Client: The site includes a loop glutamate that offers its charged side chain to a binder. The target is a helix-turn-helix domain-containing protein from Dyadobacter, possibly just one domain of it, and the binder is a nanobody.

Target sequence: MFEIIRIKRLRENLNLSETQFAKKIGVSQATYNRLEKGSGNFTADAISQIVAIFEVSPYWLLLGEGGEEPVFLKQSNTNDQITITKDEFIELQRKALRQEDRIRELEREVEELKKN

Starting nanobody: QVQLVESGGGLVQAGDSLRLSCAASGLTFSDYIMGWFRQAPGREREFVASISPSGGFAYGTDSVKGRFAISRDNAKNTMYLQMNSLKPEDTAVYYCAADDGGGIIWYWDYWGQGTQVTVSS

A model of the two together, with the target as the first chain:
Amino acid sequence: MFEIIRIKRLRENLNLSETQFAKKIGVSQATYNRLEKGSGNFTADAISQIVAIFEVSPYWLLLGEGGEEPVFLKQSNTNDQITITKDEFIELQRKALRQEDRIRELEREVEELKKN
Amino acid sequence: QVQLVESGGGLVQAGDSLRLSCAASGLTFSDYIMGWFRQAPGREREFVASISPSGGFAYGTDSVKGRFAISRDNAKNTMYLQMNSLKPEDTAVYYCAADDGGGIIWYWDYWGQGTQVTVSS
Repeated sequence: MFEIIRIKRLRENLNLSETQFAKKIGVSQATYNRLEKGSGNFTADAISQIVAIFEVSPYWLLLGEGGEEPVFLKQSNTNDQITITKDEFIELQRKALRQEDRIRELEREVEELKKN
Repeated sequence: QVQLVESGGGLVQAGDSLRLSCAASGLTFSDYIMGWFRQAPGREREFVASISPSGGFAYGTDSVKGRFAISRDNAKNTMYLQMNSLKPEDTAVYYCAADDGGGIIWYWDYWGQGTQVTVSS
């Protein structure tokens, strides 16, 4: 999951250990370590908690909008509140998964072309 | 000692508006995620909306989108729920809750006593 890379980057940006980060988001250390290593997926509830606690953009977290470094909501120029429904958040997560699948397909196609 | 006290509930007619308040004391309010839950008679308590510590991100159920707006005033240690276009289905006891993110994802540290909202047809 590509959000795993950004979740790890967020944790590193905040200078938090895996244990400290897991505690903040209400996930056991063992579960968090497994998820950060790519064994399993963060639930929508876990991702929403990360957004709520650390106030990162869900678009950055799930889609990478804004680049490699975390985008924090409280630094908005407009001071506008970002409001999202549970269904909208789930659809954003599904979009991120589809993008990941498409990227993996393209990576395989590139690898096949290089063999020729 | 942490206290969360809801107010602003009452009896209204369908289509009316109400604003609920949750006054918080005994905590550093700006460090907490705040949320509203509701429980109708004979039903399980359900999540309504939550708001990030700074107020920059709000998250809510589809059933209240466009009708309810959550907000907070960190200078007054108060969270609000503006409820517009009320329906009989919104009849419930409304609870405010606070969480600092140190618990289980849907486990909230502190709860208010609730305020009754009754919407008549």

How do they meet?

Consultant: All structures and binding outcomes here are computer predictions, not measurements. Numbering runs sequentially along each chain, with no antibody scheme. The binder's S52 and S54 hydrogen-bond to that glutamate, target E55. The backbone of binder G56, A58 and G60 pairs with the target's I82–I84 strand, while in CDR3, W106 meets target D45.

Client: How does the first round, A58→N/Y59→H/I105→L, affect the bound state?

Consultant: It is predicted to be greatly destabilised, with no reliable placement. In the starting design, our template for now, A58 lies against target Q81 and T83, and Y59 against target T85, K86 and F89. More polar side chains may fit poorly there. I105 only brushes the target, but the three swaps cannot be separated.

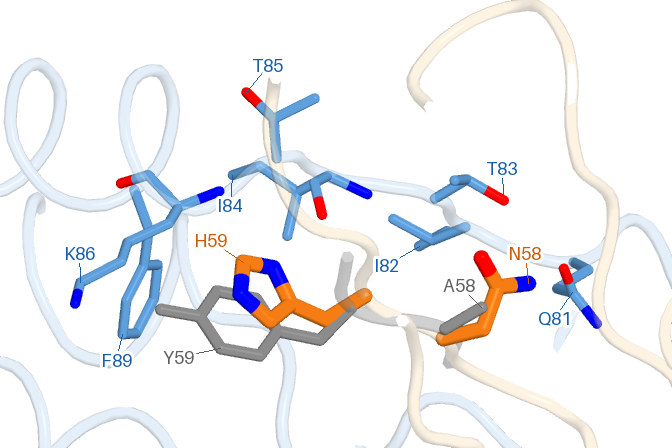
Y59→H/A58→N overlaid on the template's pose near target Q81–K86 and F89, with old side chains gray, new ones orange and target residues blue. Throughout, dashed lines are the polar contacts of just the one model drawn; the text goes by what most predictions agree on, which may be fewer bonds.

Client: Is the binder improved by G55→P/G102→D/I104→L?

Consultant: It appears not; predicted binding worsens sharply, and the pose becomes uncertain. The original residues merely graze the target: G55 at Q81, G102 at K23 and K24, I104 at G26. Such light contacts explain little, though proline could restrict the CDR2 turn.

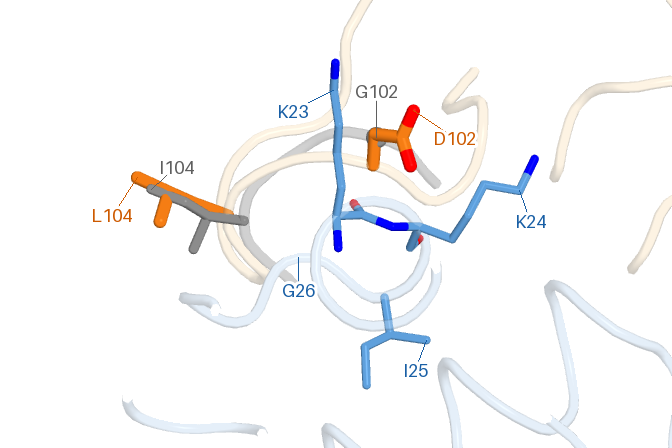
G102→D/I104→L overlaid on the template's pose beside target K23–G26.

Client: Is I51→E/G102→S/G103→R an improvement or a regression?

Consultant: A large predicted regression, with no dependable docking. All three positions have only glancing contact, around target Q81, K23, K24 and G26. Position 51 usually faces into a nanobody's core, so a charge there might disturb CDR2.

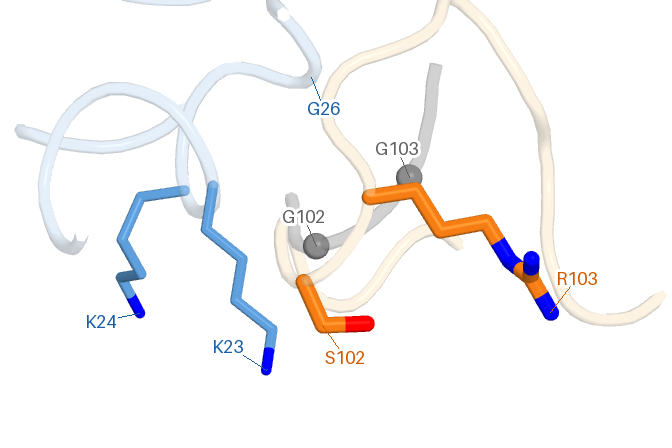
G103→R/G102→S overlaid on the template's pose near target K23, K24 and G26.

Client: What does S52→N/D100→L do to the complex?

Consultant: It is strongly destabilised in the prediction, and no clear arrangement emerges. S52 hydrogen-bonds to target E55, whereas D100 has no consistent partner. Asparagine can donate a hydrogen bond too, but may be too long for this spot.

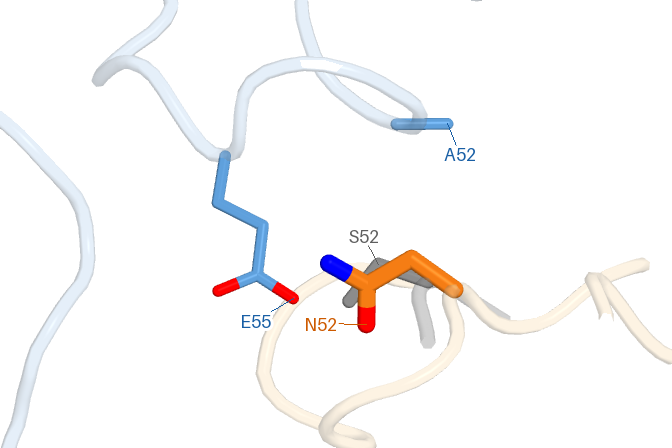
S52→N with target A52 and E55.

Client: Does A58→L/Y59→F/G101→E help?

Consultant: It seems not; modelled binding is far worse, and the placement is unreliable. Leucine may crowd the strand pairing at 58, and phenylalanine removes Y59's hydroxyl beside the target's T85, K86 and F89. Glutamate also adds bulk and charge where G101 skims target K24–G26. Any of these could contribute.

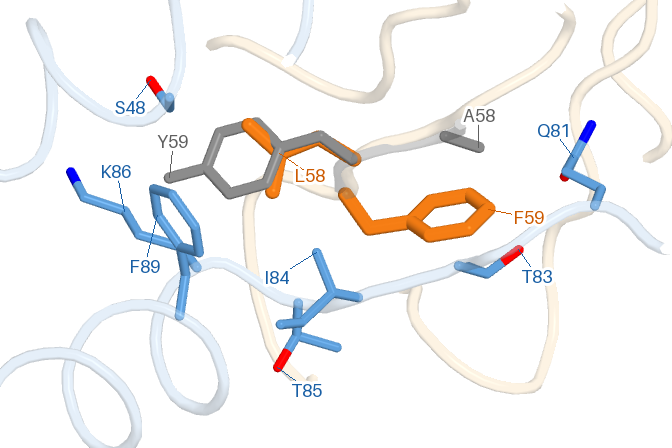
A58→L/Y59→F overlaid on the template's pose near target Q81, T83–K86 and F89.

Client: Is S52→G/Y59→N a gain or a loss against the template?

Consultant: A heavy predicted loss, leaving the pose unresolved. Glycine removes the hydroxyl that bonds to target E55, and asparagine removes the ring lying against target K86 and F89. Two supports probably weaken together.

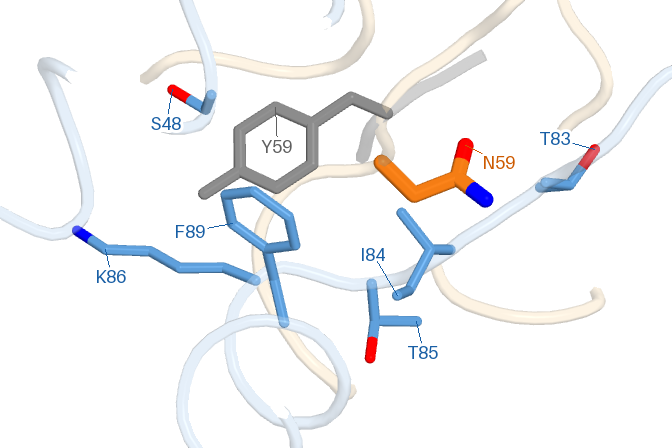
Y59→N overlaid on the template's pose near target S48, T83–K86 and F89.

Client: How does the bound state respond to S52→N/F57→Y/W106→K?

Consultant: It is computed to be much less stable, with no trustworthy pose. F57 sits among the target's nonpolar V51, L73, I82 and I84, where a hydroxyl may lack a partner. The serine bonding to target E55 and the tryptophan at target D45 also go, and lysine's potential attraction to D45 does not rescue the combination.

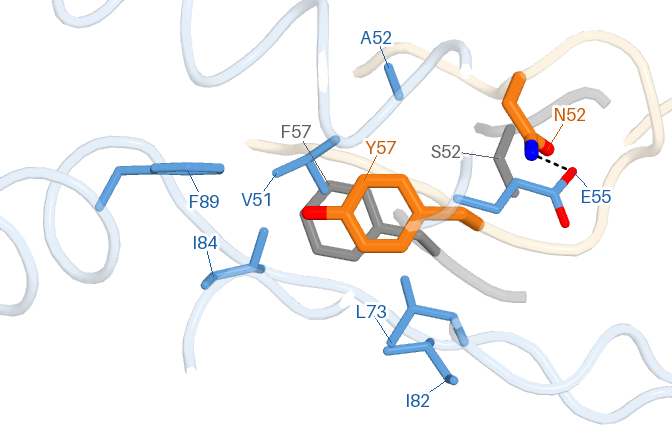
F57→Y/S52→N with target V51, A52, E55, L73, I82, I84 and F89.

Client: Is the binder any better with D100→G/I104→F?

Consultant: Apparently not; predicted binding worsens, though less drastically, and the docking is doubtful. D100 has no lasting target contact and I104 just grazes target G26, so the contacts do not explain the drop.

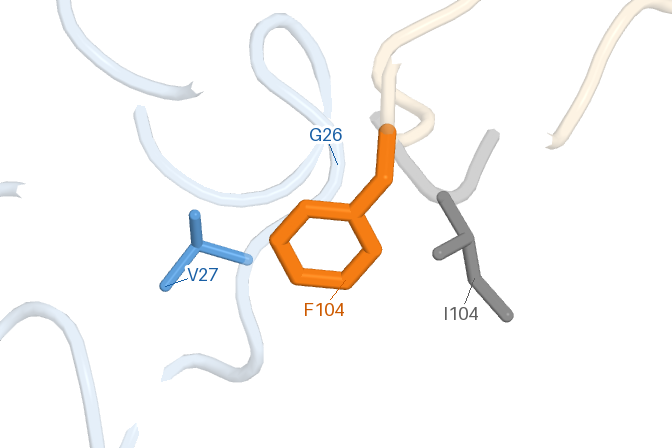
I104→F overlaid on the template's pose beside target G26 and V27.

Client: Does S54→N/F57→L/G102→S move us forward or back?

Consultant: Far back, by prediction, with no settled placement. S54 bonds to target E55 through both backbone and side chain, a geometry asparagine may not reproduce. Leucine stays nonpolar but may underfill the space F57 occupies by target V51 and I84. G102 has little contact to lose.

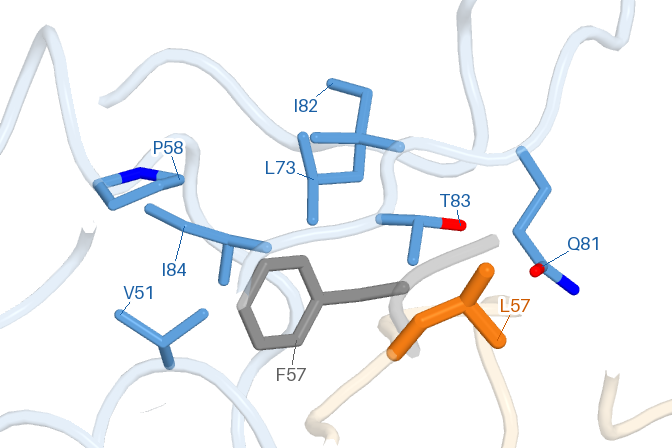
F57→L overlaid on the template's pose near target V51, P58, L73 and Q81–I84.

Client: What is the effect of G56→I/D99→N on the complex?

Consultant: It is predicted to be stabilised, and this becomes the template. I56 keeps glycine's backbone bond to target I82 and adds a side chain resting on target E55 and L73. N99 brushes target Q49 just as D99 does. Elsewhere, binder I105 gains packing and a backbone bond with target G26, and S52 meets target A52, although F57 loses contact with target I82. The added nonpolar surface at 56 is the likelier cause, but it is not isolated.

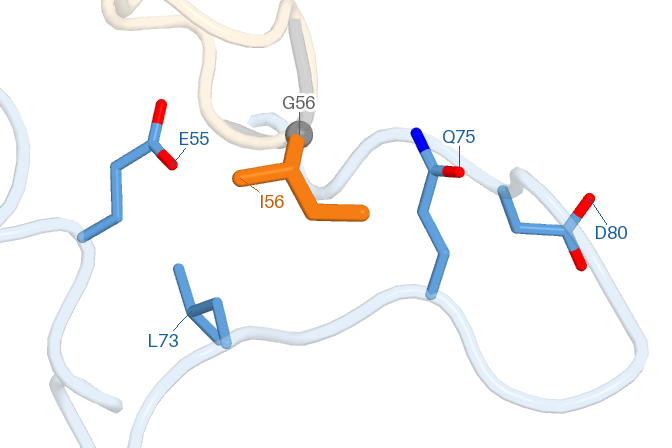
G56→I with target E55, L73, Q75 and D80.

Client: Does F57→I/I104→S/W106→R improve on that?

Consultant: It appears not; expected binding falls steeply, and the binder cannot be placed with confidence. F57 now touches target V51, A52, L73, I84 and F89, a spread that isoleucine may not cover. I104 scarcely meets the target, and arginine, though opposite in charge to target D45, removes the ring resting on it.

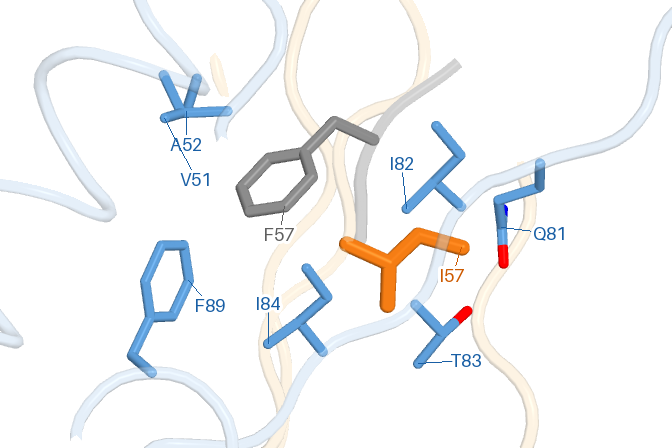
F57→I overlaid on the template's pose near target V51, A52, Q81–I84 and F89.

Client: Is F57→W/G102→R/W106→A a step up or down?

Consultant: A long step down in the prediction, without a credible pose. Tryptophan may be too large for F57's niche, alanine gives up the ring at target D45, and arginine brings positive charge near target K23 and K24. Every replacement of F57 so far fares badly, but always alongside other swaps.

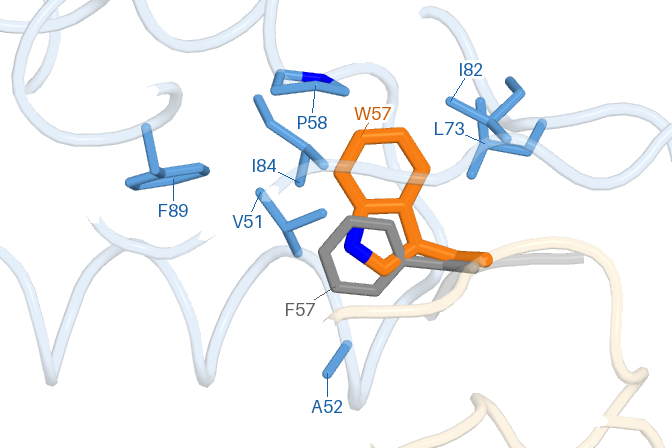
F57→W with target V51, A52, P58, L73, I82, I84 and F89.

Client: How would you describe the impact of I51→V/G101→Q/I105→L?

Consultant: The modelled complex is stabilised, and all three swaps enter the template. L105 keeps the backbone bond to target G26 and the packing on target V27 and A46, while trading side-chain contact with target I25 and G26 for Q49. V51 and Q101 touch only lightly, and F57 regains target I82. Leucine's shape may suit this helical surface. It also appears in the first round's loss, so that result may owe more to the swaps at 58 and 59.

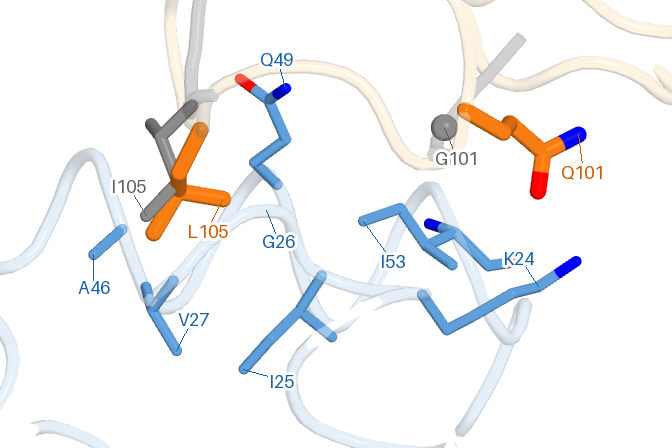
I105→L/G101→Q with target K24–V27, A46, Q49 and I53.

Client: Is the binder helped by I56→G/Q101→G?

Consultant: It appears not; predicted binding worsens, so the template stands. G56 retains the backbone bond to target I82 but loses the packing on target E55 and L73, while G101 makes only faint contacts. Binder P53 gains contact with target E55, but L105 loses target V27 and W106 loses a backbone bond to target Q49. At least one of the two removed side chains seems useful, and the contacts point toward I56.

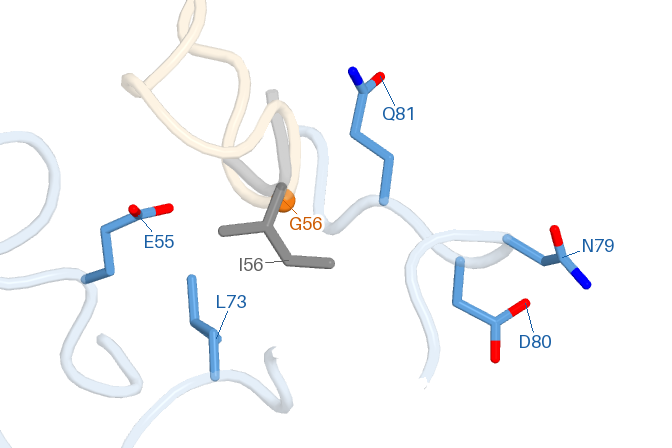
I56→G with target E55, L73 and N79–Q81.

Client: Does P53→S/G102→T/I104→G count as an improvement or a regression?

Consultant: A predicted improvement, and it becomes the template. Where I104 only skims target G26, G104 forms a backbone bond with target K24. S53 and T102 remain peripheral. Binder I33 gains contact with target I53, and L105 gains a backbone bond to target Q49 while losing its bond to G26; W106's bond to Q49 goes too. Glycine may let CDR3 adopt a shape that larger residues at 104 hinder, though the credit is shared.

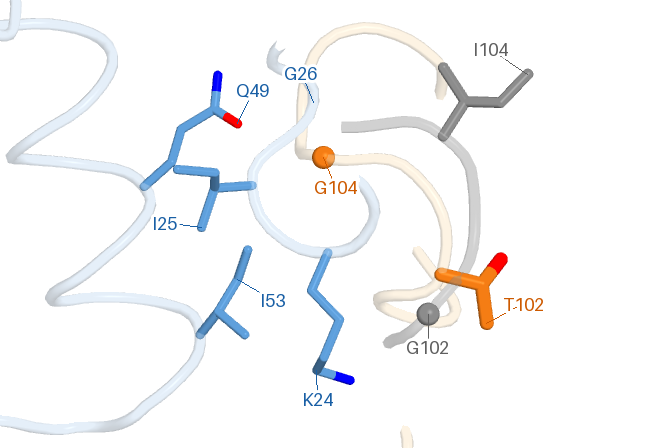
I104→G/G102→T, with the previous binder overlaid on the new pose, near target K24–G26, Q49 and I53.

Client: What happens to the bound state with S52→G/G55→R?

Consultant: It is predicted to be severely destabilised, with no convincing placement. Glycine removes S52's hydrogen bond to target E55 and its packing on target A52. Binder G55 bonds to target Q81 through its backbone, and arginine might distort that turn.

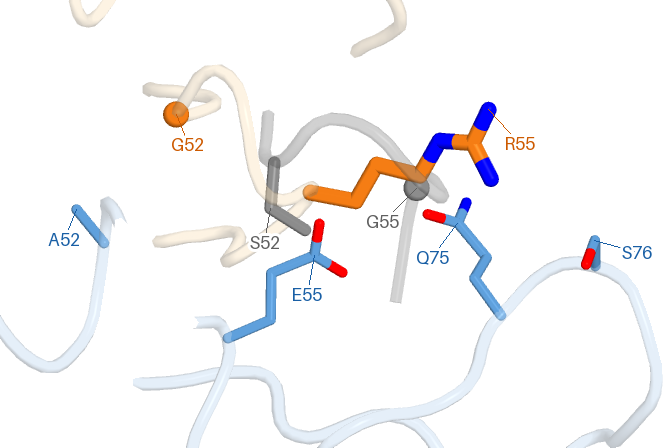
G55→R/S52→G with target A52, E55, Q75 and S76.

Client: Which design is best overall?

Consultant: The template carrying I51→V/P53→S/G56→I/D99→N/G101→Q/G102→T/I104→G/I105→L. It is predicted to bind far better than the start, with a confidently modelled interface.

Final sequence: QVQLVESGGGLVQAGDSLRLSCAASGLTFSDYIMGWFRQAPGREREFVASVSSSGIFAYGTDSVKGRFAISRDNAKNTMYLQMNSLKPEDTAVYYCAANDQTGGLWYWDYWGQGTQVTVSS

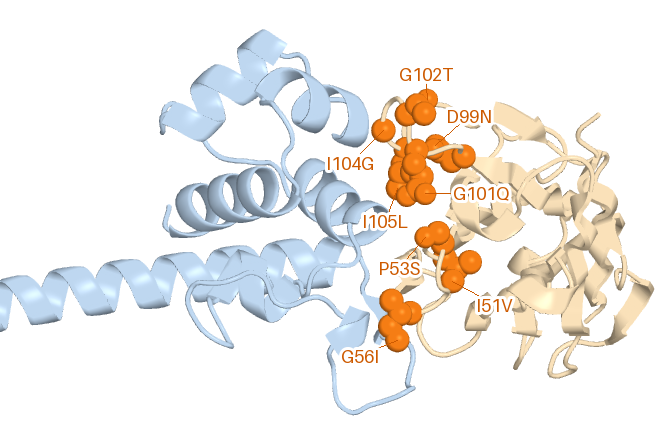
The whole final complex, with the target pale blue, the binder pale orange and side chains differing from the start as orange spheres.

Client: So what does this target want from a binder?

Consultant: The predictions favor a CDR2 that pairs its backbone with the target's I82–I84 strand, with small serines at binder 52 and 54 donating hydrogen bonds to target E55. They favor glycine at 55, a nonpolar isoleucine at 56 against target L73, phenylalanine at 57 in the hydrophobic patch, a small alanine at 58, and tyrosine at 59 against target K86 and F89. In the framework, G60 continues the pairing, D62 bonds to target T85, and K65 forms a salt bridge with target E88.

In CDR3, they favor backbone bonds from Q101 and a flexible G104 to target K24, with leucine at 105 against target Q49.

They argue against resizing 52, 54 or 57, adding bulk at 55 or 58, replacing Y59 or W106, and introducing charges at 51 or 101–103. Since every round combines swaps, these are warnings about combinations, and no single substitution is shown to be responsible.